# Nanobody design against a Lichenibacterium ramalinae thioesterase

The target is a thioesterase from Lichenibacterium ramalinae.

Target sequence: MIAEGDISLTRAEYDLLIRGHTWIRSVDPYASLSRGWSGIFVDMLEALDLAMTEIAVERPGSHVRVIEFTTKSKFGSMRVYCGLAGVSGPPDGVWRLLRAIIDRAEERSALTCERCGAPGRLREVDEWLMTLCDAHATLEERP

Starting nanobody, numbered sequentially along the chain: EVQLVESGGGLVQAGGSLRLSCVASGIPASKLVVAWYRQPPGNERDWVATIGGDKIKYADSVKGRFTVSRDNAKNTLYLQMNSLEPEDTATYYCWDWFLDIWGQGTLVTVSS

Modelled complex:
């Protein structure tokens, strides 16, 4: 038996992981994250910290910020969405850099159990696609 | 709440030096991207320099004369100003690039 807090981060836990990433201007109030992907999410945010810092220092007039930041669990992977705000839109290549970092995190999540963070693989549970390790796949398939 | 507080301004003769401080509170300075701006009397604010992580960039007008640094233990950013000219007279501000927060400013007056 798994409560919703055991499956996904609570909002307080999610907000704590976001705290200190000052380049995130706004966060979707409905953002959610499967608990097993917390480590991938933290690693992604740290990589984005470095990328955003370089953008700010190298392009001081750009004022690039991330807005409407959100995460969802869909089809067995973490999905990350956001917009960019800036003086005249995003500078050349900014979105490409950020997208590459995000894509790698999403790809890692597709191989990681969304419940516990152990290696996992895509499974269908009650017509729902999830990425689960063997242990959690057995628990989810229990009739 | 994150706050930035400048200090170290004053009156200095041309050719002299002055070090400004920007003390950050509410967040480690290592997580900030801080820019120094200056506003000459009756004029708009001009960008001076930016520091974030180990990266630093300077406006052409101050290269070779001004140096930015960060002391994480004191949670403070510095602007070292050397070879000061009367044209450097301004109120100097530190600003966090992402949070869009300003310090109160510190006045530097360079006399000829």
């Amino acid at each position: 038996m798994i409560a919703e807090g055991d499956i996904s981060l609570t909002r307080a836990e999610y907000d704590l992981l976001i705290r200190g990433h000052t380049w995130i201007r706004s966060v979707d109030p409905y953002a959610s994250l499967s608990r097993g992907w917390s480590g991938i999410f933290v690693d992604m945010l740290e990589a984005l910290d470095l990328a955003m810092t370089e953008i700010a220092v190298e392009r001081p007039g750009s004022h690039v910020r991330v807005i409407e930041f959100t995460t969802k669990s869909k089809f067995g992977s973490m999905r990350v969405y956001c917009g960019l705000a800036g003086v005249s839109g995003p500078p050349d290549g900014v979105w490409r850099l950020l997208r590459a970092i995000i894509d790698r995190a999403e790809e890692r999540s597709a191989l990681t159990c969304e419940r516990c963070g152990a290696p996992g693989r895509l499974r269908e549970v009650d017509e729902w696609l999830m990425t689960l390790c063997d242990a959690h796949a057995t628990l989810e398939e229990r009739p | 709440e994150v706050q930035l507080v400048e200090s170290g301004g004053g009156l200095v003769q041309a050719g002299g030096s002055l070090r400004l401080s920007c003390v950050a509170s509410g967040i480690p300075a290592s997580k900030l991207v801080v820019a120094w701006y200056r506003q000459p009397p009756g004029n708009e604010r001009d960008w001076v320099a930016t520091i974030g992580g180990d990266k630093i960039k300077y406006a052409d007008s101050v290269k070779g004369r001004f140096t930015v640094s960060r002391d994480n233990a004191k949670n403070t950013l510095y602007l070292q100003m050397n070879s000061l000219e009367p044209e450097d007279t301004a109120t100097y501000y530190c600003w966090d690039w992402f949070l869009d927060i300003w310090g109160q400013g510190t006045l530097v007056t360079v006399s000829s």

All structures and binding outcomes here are computed predictions, not measurements.

## The CDR2 loop

Proline in place of Ile51 renders the binder far less potent in predicted binding. The isoleucine only grazes target Val57, yet the variant cannot be placed reliably on the target. Proline probably disturbs the backbone supporting CDR2.

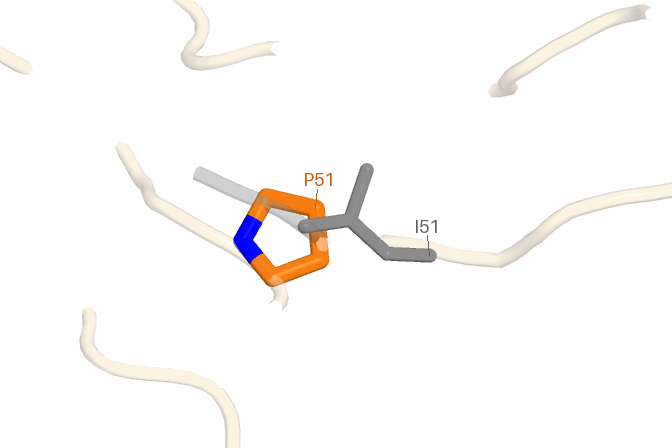
Proline in place of Ile51, with the old side chain gray and the new one orange; target residues, blue in other close-ups, are too distant to be drawn. Dashes in these pictures mark polar contacts in a single prediction; the description keeps to bonds found in a majority of the models.

With arginine in place of Lys55 and valine in place of Ile56, the modelled interaction roughly keeps the strength of the starting design, which is retained. Arg55 preserves the contact with target Val57 and adds a salt bridge to target Glu54, without evident benefit. Binder position 56 stays at the margin.

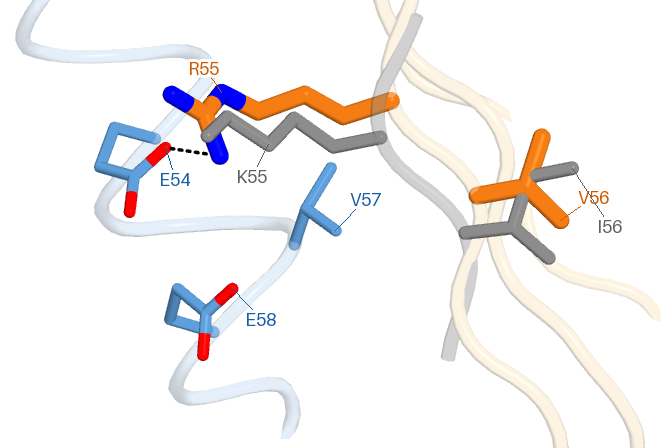
Arginine in place of Lys55 and valine in place of Ile56, with target Glu54, Val57 and Glu58.

With proline in place of Gly52, predicted binding falls far short of the starting design. The glycine lightly brushes target Thr53 and Val57, while the variant has no dependable placement. The loop may need glycine's backbone freedom.

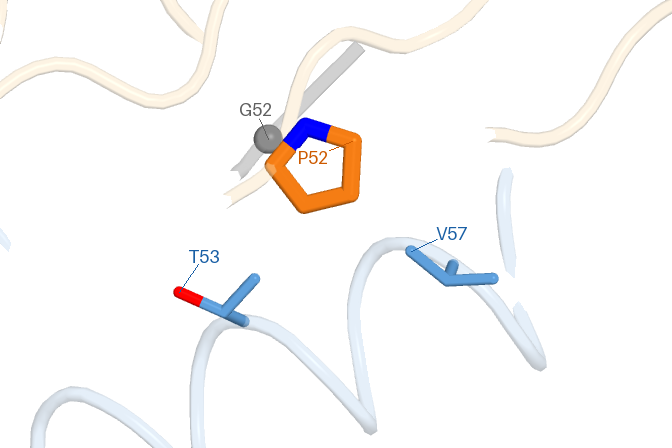
Proline in place of Gly52, with target Thr53 and Val57.

Leucine in place of Gly53 yields a looser predicted binder. The glycine just reaches target Thr53, and with leucine the binding arrangement becomes uncertain. A bulky side chain may fit this turn poorly.

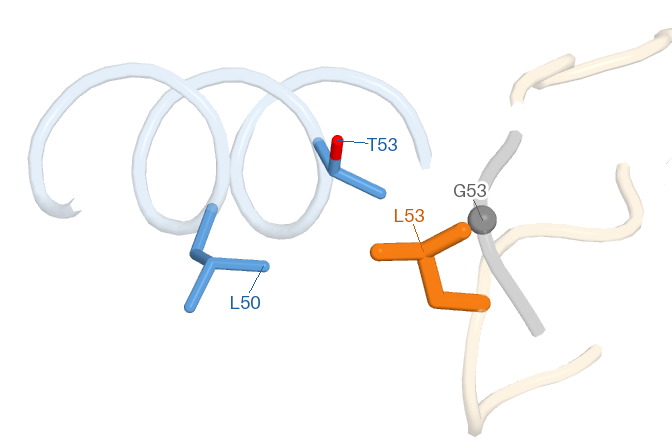
Leucine in place of Gly53, with target Leu50 and Thr53.

## Contacts along the target helix

Tyrosine in place of Phe98, in CDR3, is predicted to render the binder less potent than the starting design. The phenylalanine rests against target Thr22, Trp23, Met52 and Ala56, whereas the variant finds no clear fit. This largely nonpolar patch may offer the added hydroxyl too little room or no suitable partner.

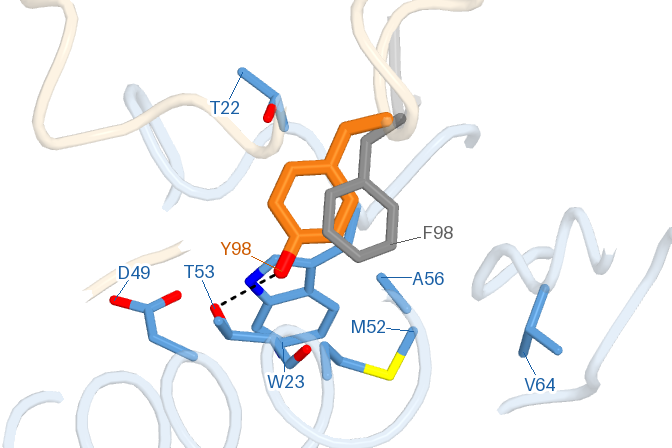
Tyrosine in place of Phe98, with target Thr22, Trp23, Met52, Ala56 and their neighbours.

With leucine in place of Lys55 and threonine in place of Ile56, the computed interaction gains strength over the starting design. Leu55 lies against target Glu54 as well as Val57, while Thr56, like the isoleucine, only skims target Val57. Nonpolar packing by leucine is a plausible cause, but the swaps are not tested separately. Both carry forward into the best design so far.

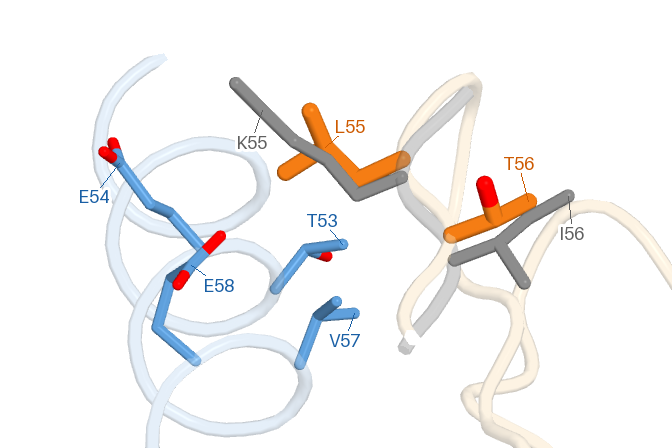
Leucine in place of Lys55 and threonine in place of Ile56, with target Thr53, Glu54, Val57 and Glu58.

With tyrosine in place of Thr50, in CDR2, modelled binding greatly underperforms the best design so far. The compact threonine sits against target Val57, and the variant cannot be positioned with confidence. A large ring probably crowds the helix.

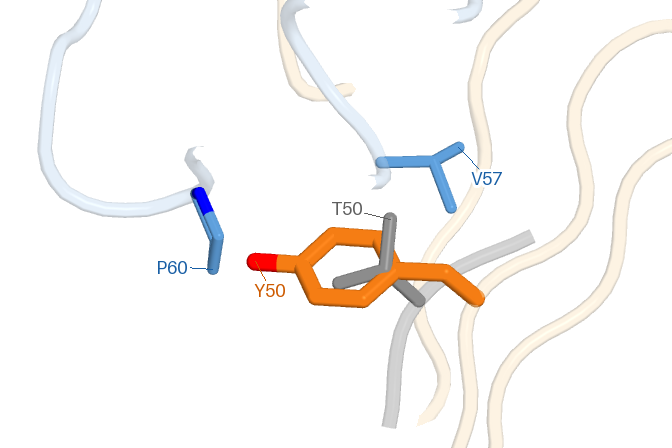
Tyrosine in place of Thr50, with target Val57 and Pro60.

## CDR3 and the neighbouring loops

Glutamate in place of Asp100 yields a tighter predicted binder and is carried forward. The CDR3 aspartate has no consistent target contact, whereas glutamate forms a salt bridge with target Arg65. Its extra methylene seems to bring the charge within reach.

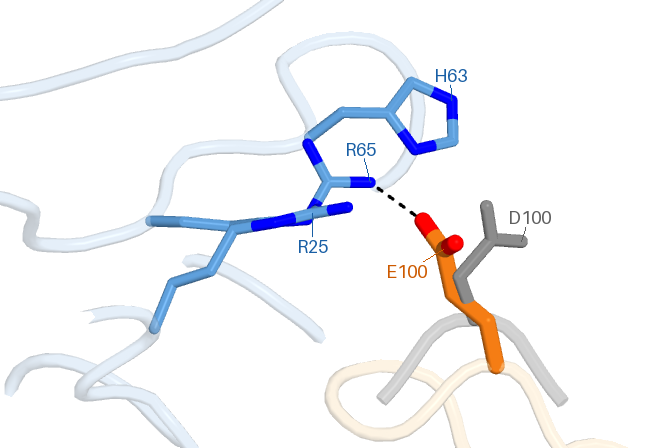
Glutamate in place of Asp100, with target Arg25, His63 and Arg65.

Methionine in place of Val33 and valine in place of Phe98 together render the binder far less potent in the prediction. Before the swaps, Val33 in CDR1 meets target Thr53 and Ala56, beside the patch covered by Phe98. Afterwards, no reliable complex emerges. Crowding by methionine, loss of the ring, or both could be responsible.

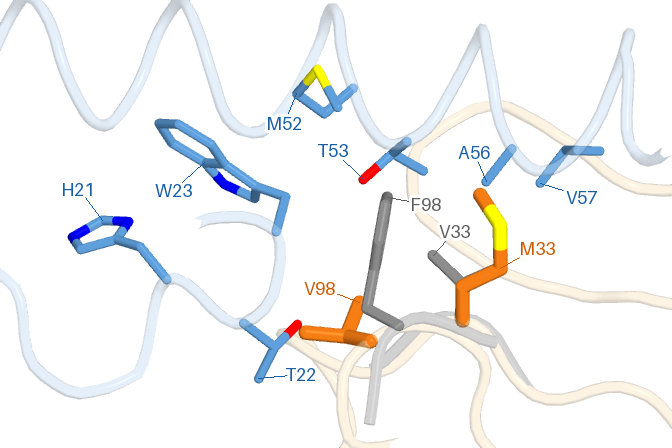
Methionine in place of Val33 and valine in place of Phe98, overlaid on the earlier design's pose, with target residues including Trp23, Met52, Thr53 and Ala56.

With proline in place of Gly53, the predicted interaction loses much of its strength against the best design so far. Glycine's faint contact with target Thr53 gives way to an uncertain placement. Since leucine also does poorly here, this CDR2 turn probably depends on glycine's small size or flexibility.

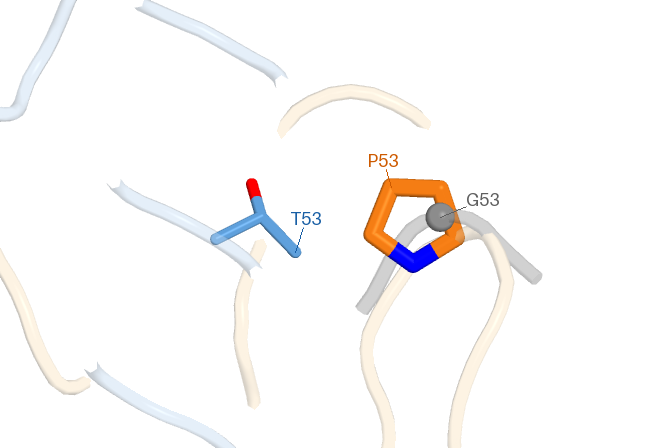
Proline in place of Gly53, with target Thr53.

With asparagine in place of Phe98, computed binding underperforms the best design so far. Asparagine still touches target Thr22 and Trp23 and hydrogen bonds to the former, but loses target Met52 and Ala56. The polar bond apparently cannot replace the ring's nonpolar coverage.

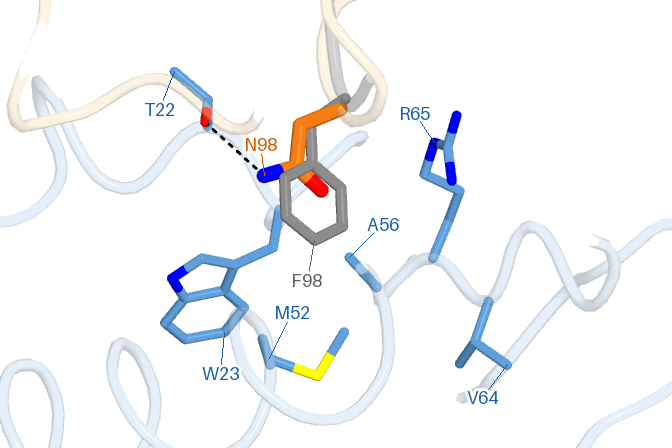
Asparagine in place of Phe98, with target Thr22, Trp23, Met52, Ala56, Val64 and Arg65.

Histidine in place of Trp97, in CDR3, yields a tighter modelled binder and joins the best design so far. Tryptophan lies against target Ala56, Pro60 and His63. Histidine keeps target Ala56, contacts target Ser62 and hydrogen bonds to that serine's backbone, while its own backbone bonds to target Arg65.

Elsewhere, binder Trp47 gains contact with target Pro60 and binder Lys57 settles against target Glu58, while binder Val33 loses target Ala56. The smaller, more polar ring may let the nanobody sit more comfortably against this target loop.

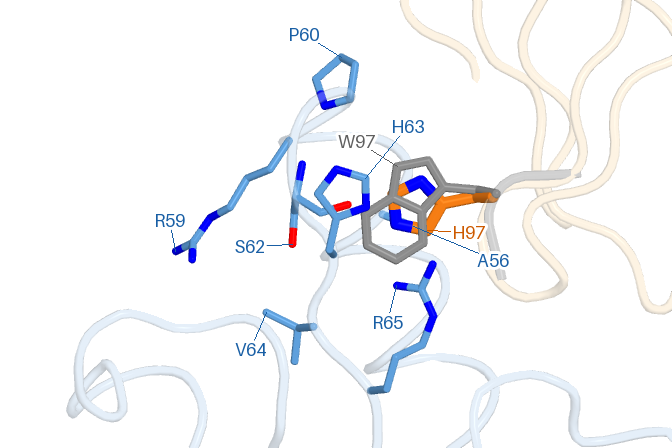
Histidine in place of Trp97, with target residues including Ala56, Pro60, Ser62, His63 and Arg65.

## The target helix and the segment leading to Arg65

With serine in place of Thr56 and aspartate in place of Glu100, the binder is predicted to be about equally potent, so neither swap is kept. Binder position 56 still only grazes target Val57. Asp100 gives up the salt bridge to target Arg65 and touches target His63, while binder His97 shifts from target Ser62 to His63 and Val64. These new contacts may compensate, which suggests the salt bridge is dispensable in this setting.

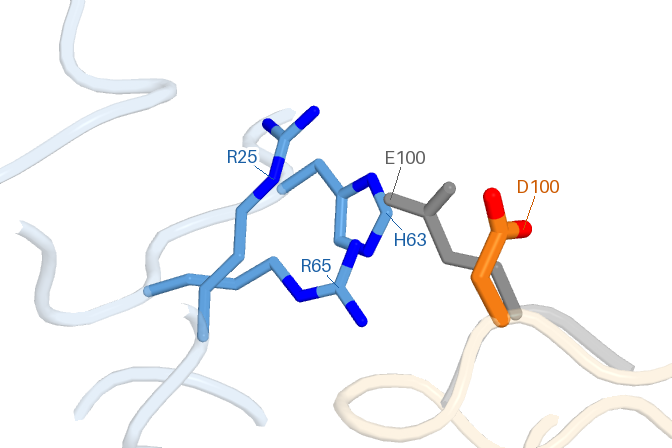
Aspartate in place of Glu100, with target Arg25, His63 and Arg65.

With glutamate in place of Phe98, the modelled interaction loses a great deal of strength against the best design so far. Glutamate hydrogen bonds to target Thr22 and keeps the backbone bond to target Arg65, but the ring's packing and the backbone bond to target Arg25 disappear. Binder His97 gains contact with target His63, to little avail. A charge is probably costly on this nonpolar patch.

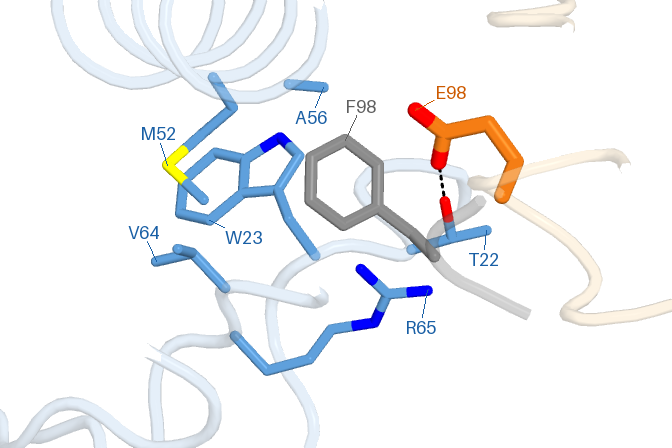
Glutamate in place of Phe98, with target Thr22, Trp23, Met52, Ala56, Val64 and Arg65.

With proline in place of Leu55, predicted binding falls far below the best design so far. Proline retains target Val57 but trades target Glu54 for Thr53. That modest shift hardly explains so large a loss, and strain in the CDR2 backbone may contribute.

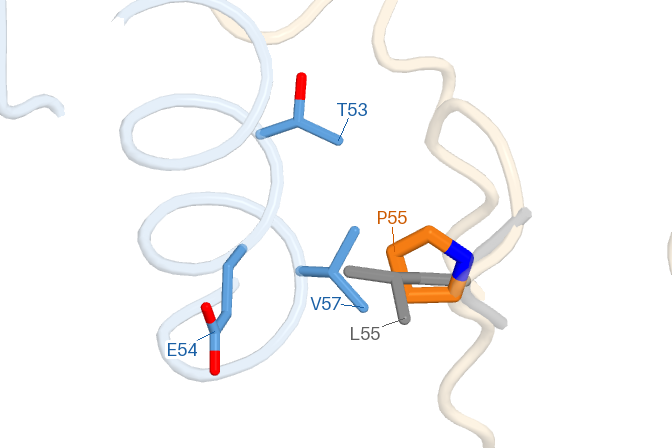
Proline in place of Leu55, with target Thr53, Glu54 and Val57.

Tyrosine in place of Lys57 and leucine in place of His97 yield a far looser predicted binder. Lys57, in CDR2, lies along target Val57 and Glu58 and bonds to the latter's backbone, much as His97 bonds to the backbone of target Ser62. The variant has no trustworthy placement. Losing these bonds may matter, but neither swap can be blamed alone.

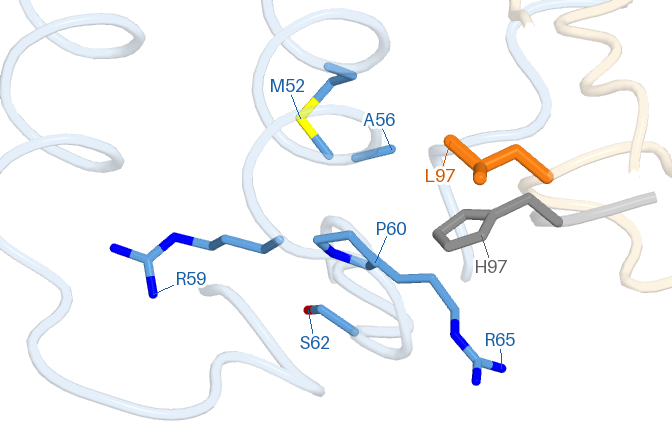
Leucine in place of His97, with target Met52, Ala56, Arg59, Pro60, Ser62 and Arg65.

## The interface as a whole

The best design overall carries leucine in place of Lys55, threonine in place of Ile56, histidine in place of Trp97 and glutamate in place of Asp100. Its interface is modelled with confidence, and it is predicted to bind far better than the starting design.

Final sequence: EVQLVESGGGLVQAGGSLRLSCVASGIPASKLVVAWYRQPPGNERDWVATIGGDLTKYADSVKGRFTVSRDNAKNTLYLQMNSLEPEDTATYYCWDHFLEIWGQGTLVTVSS

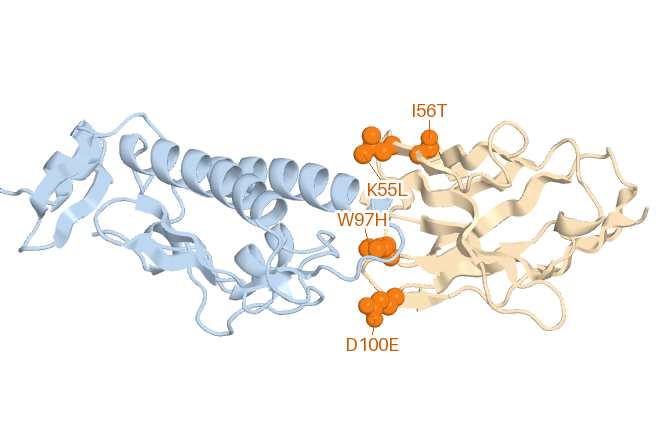
The final complex, with the target pale blue, the binder pale orange and the side chains that differ from the start as orange spheres.

The predictions favor phenylalanine at binder position 98, covering target Thr22, Trp23, Met52 and Ala56. Beside it, they favor histidine at 97, where it can hydrogen bond to the target backbone. Glutamate at 100 reaches target Arg65, although aspartate does about as well alongside binder His97 and Ser56.

Along the helix, the favored binder surrounds target Val57 with a compact Thr50, a nonpolar Leu55 (introduced with Thr56) and Lys57, which also bonds to the backbone of target Glu58. Binder Val33, Trp47 and Leu99 add nonpolar contacts, though none is varied alone.

The predictions argue against proline at binder positions 51, 52, 53 and 55, bulky side chains at 50 and 53, and polar or charged replacements for Phe98, even one as similar as tyrosine.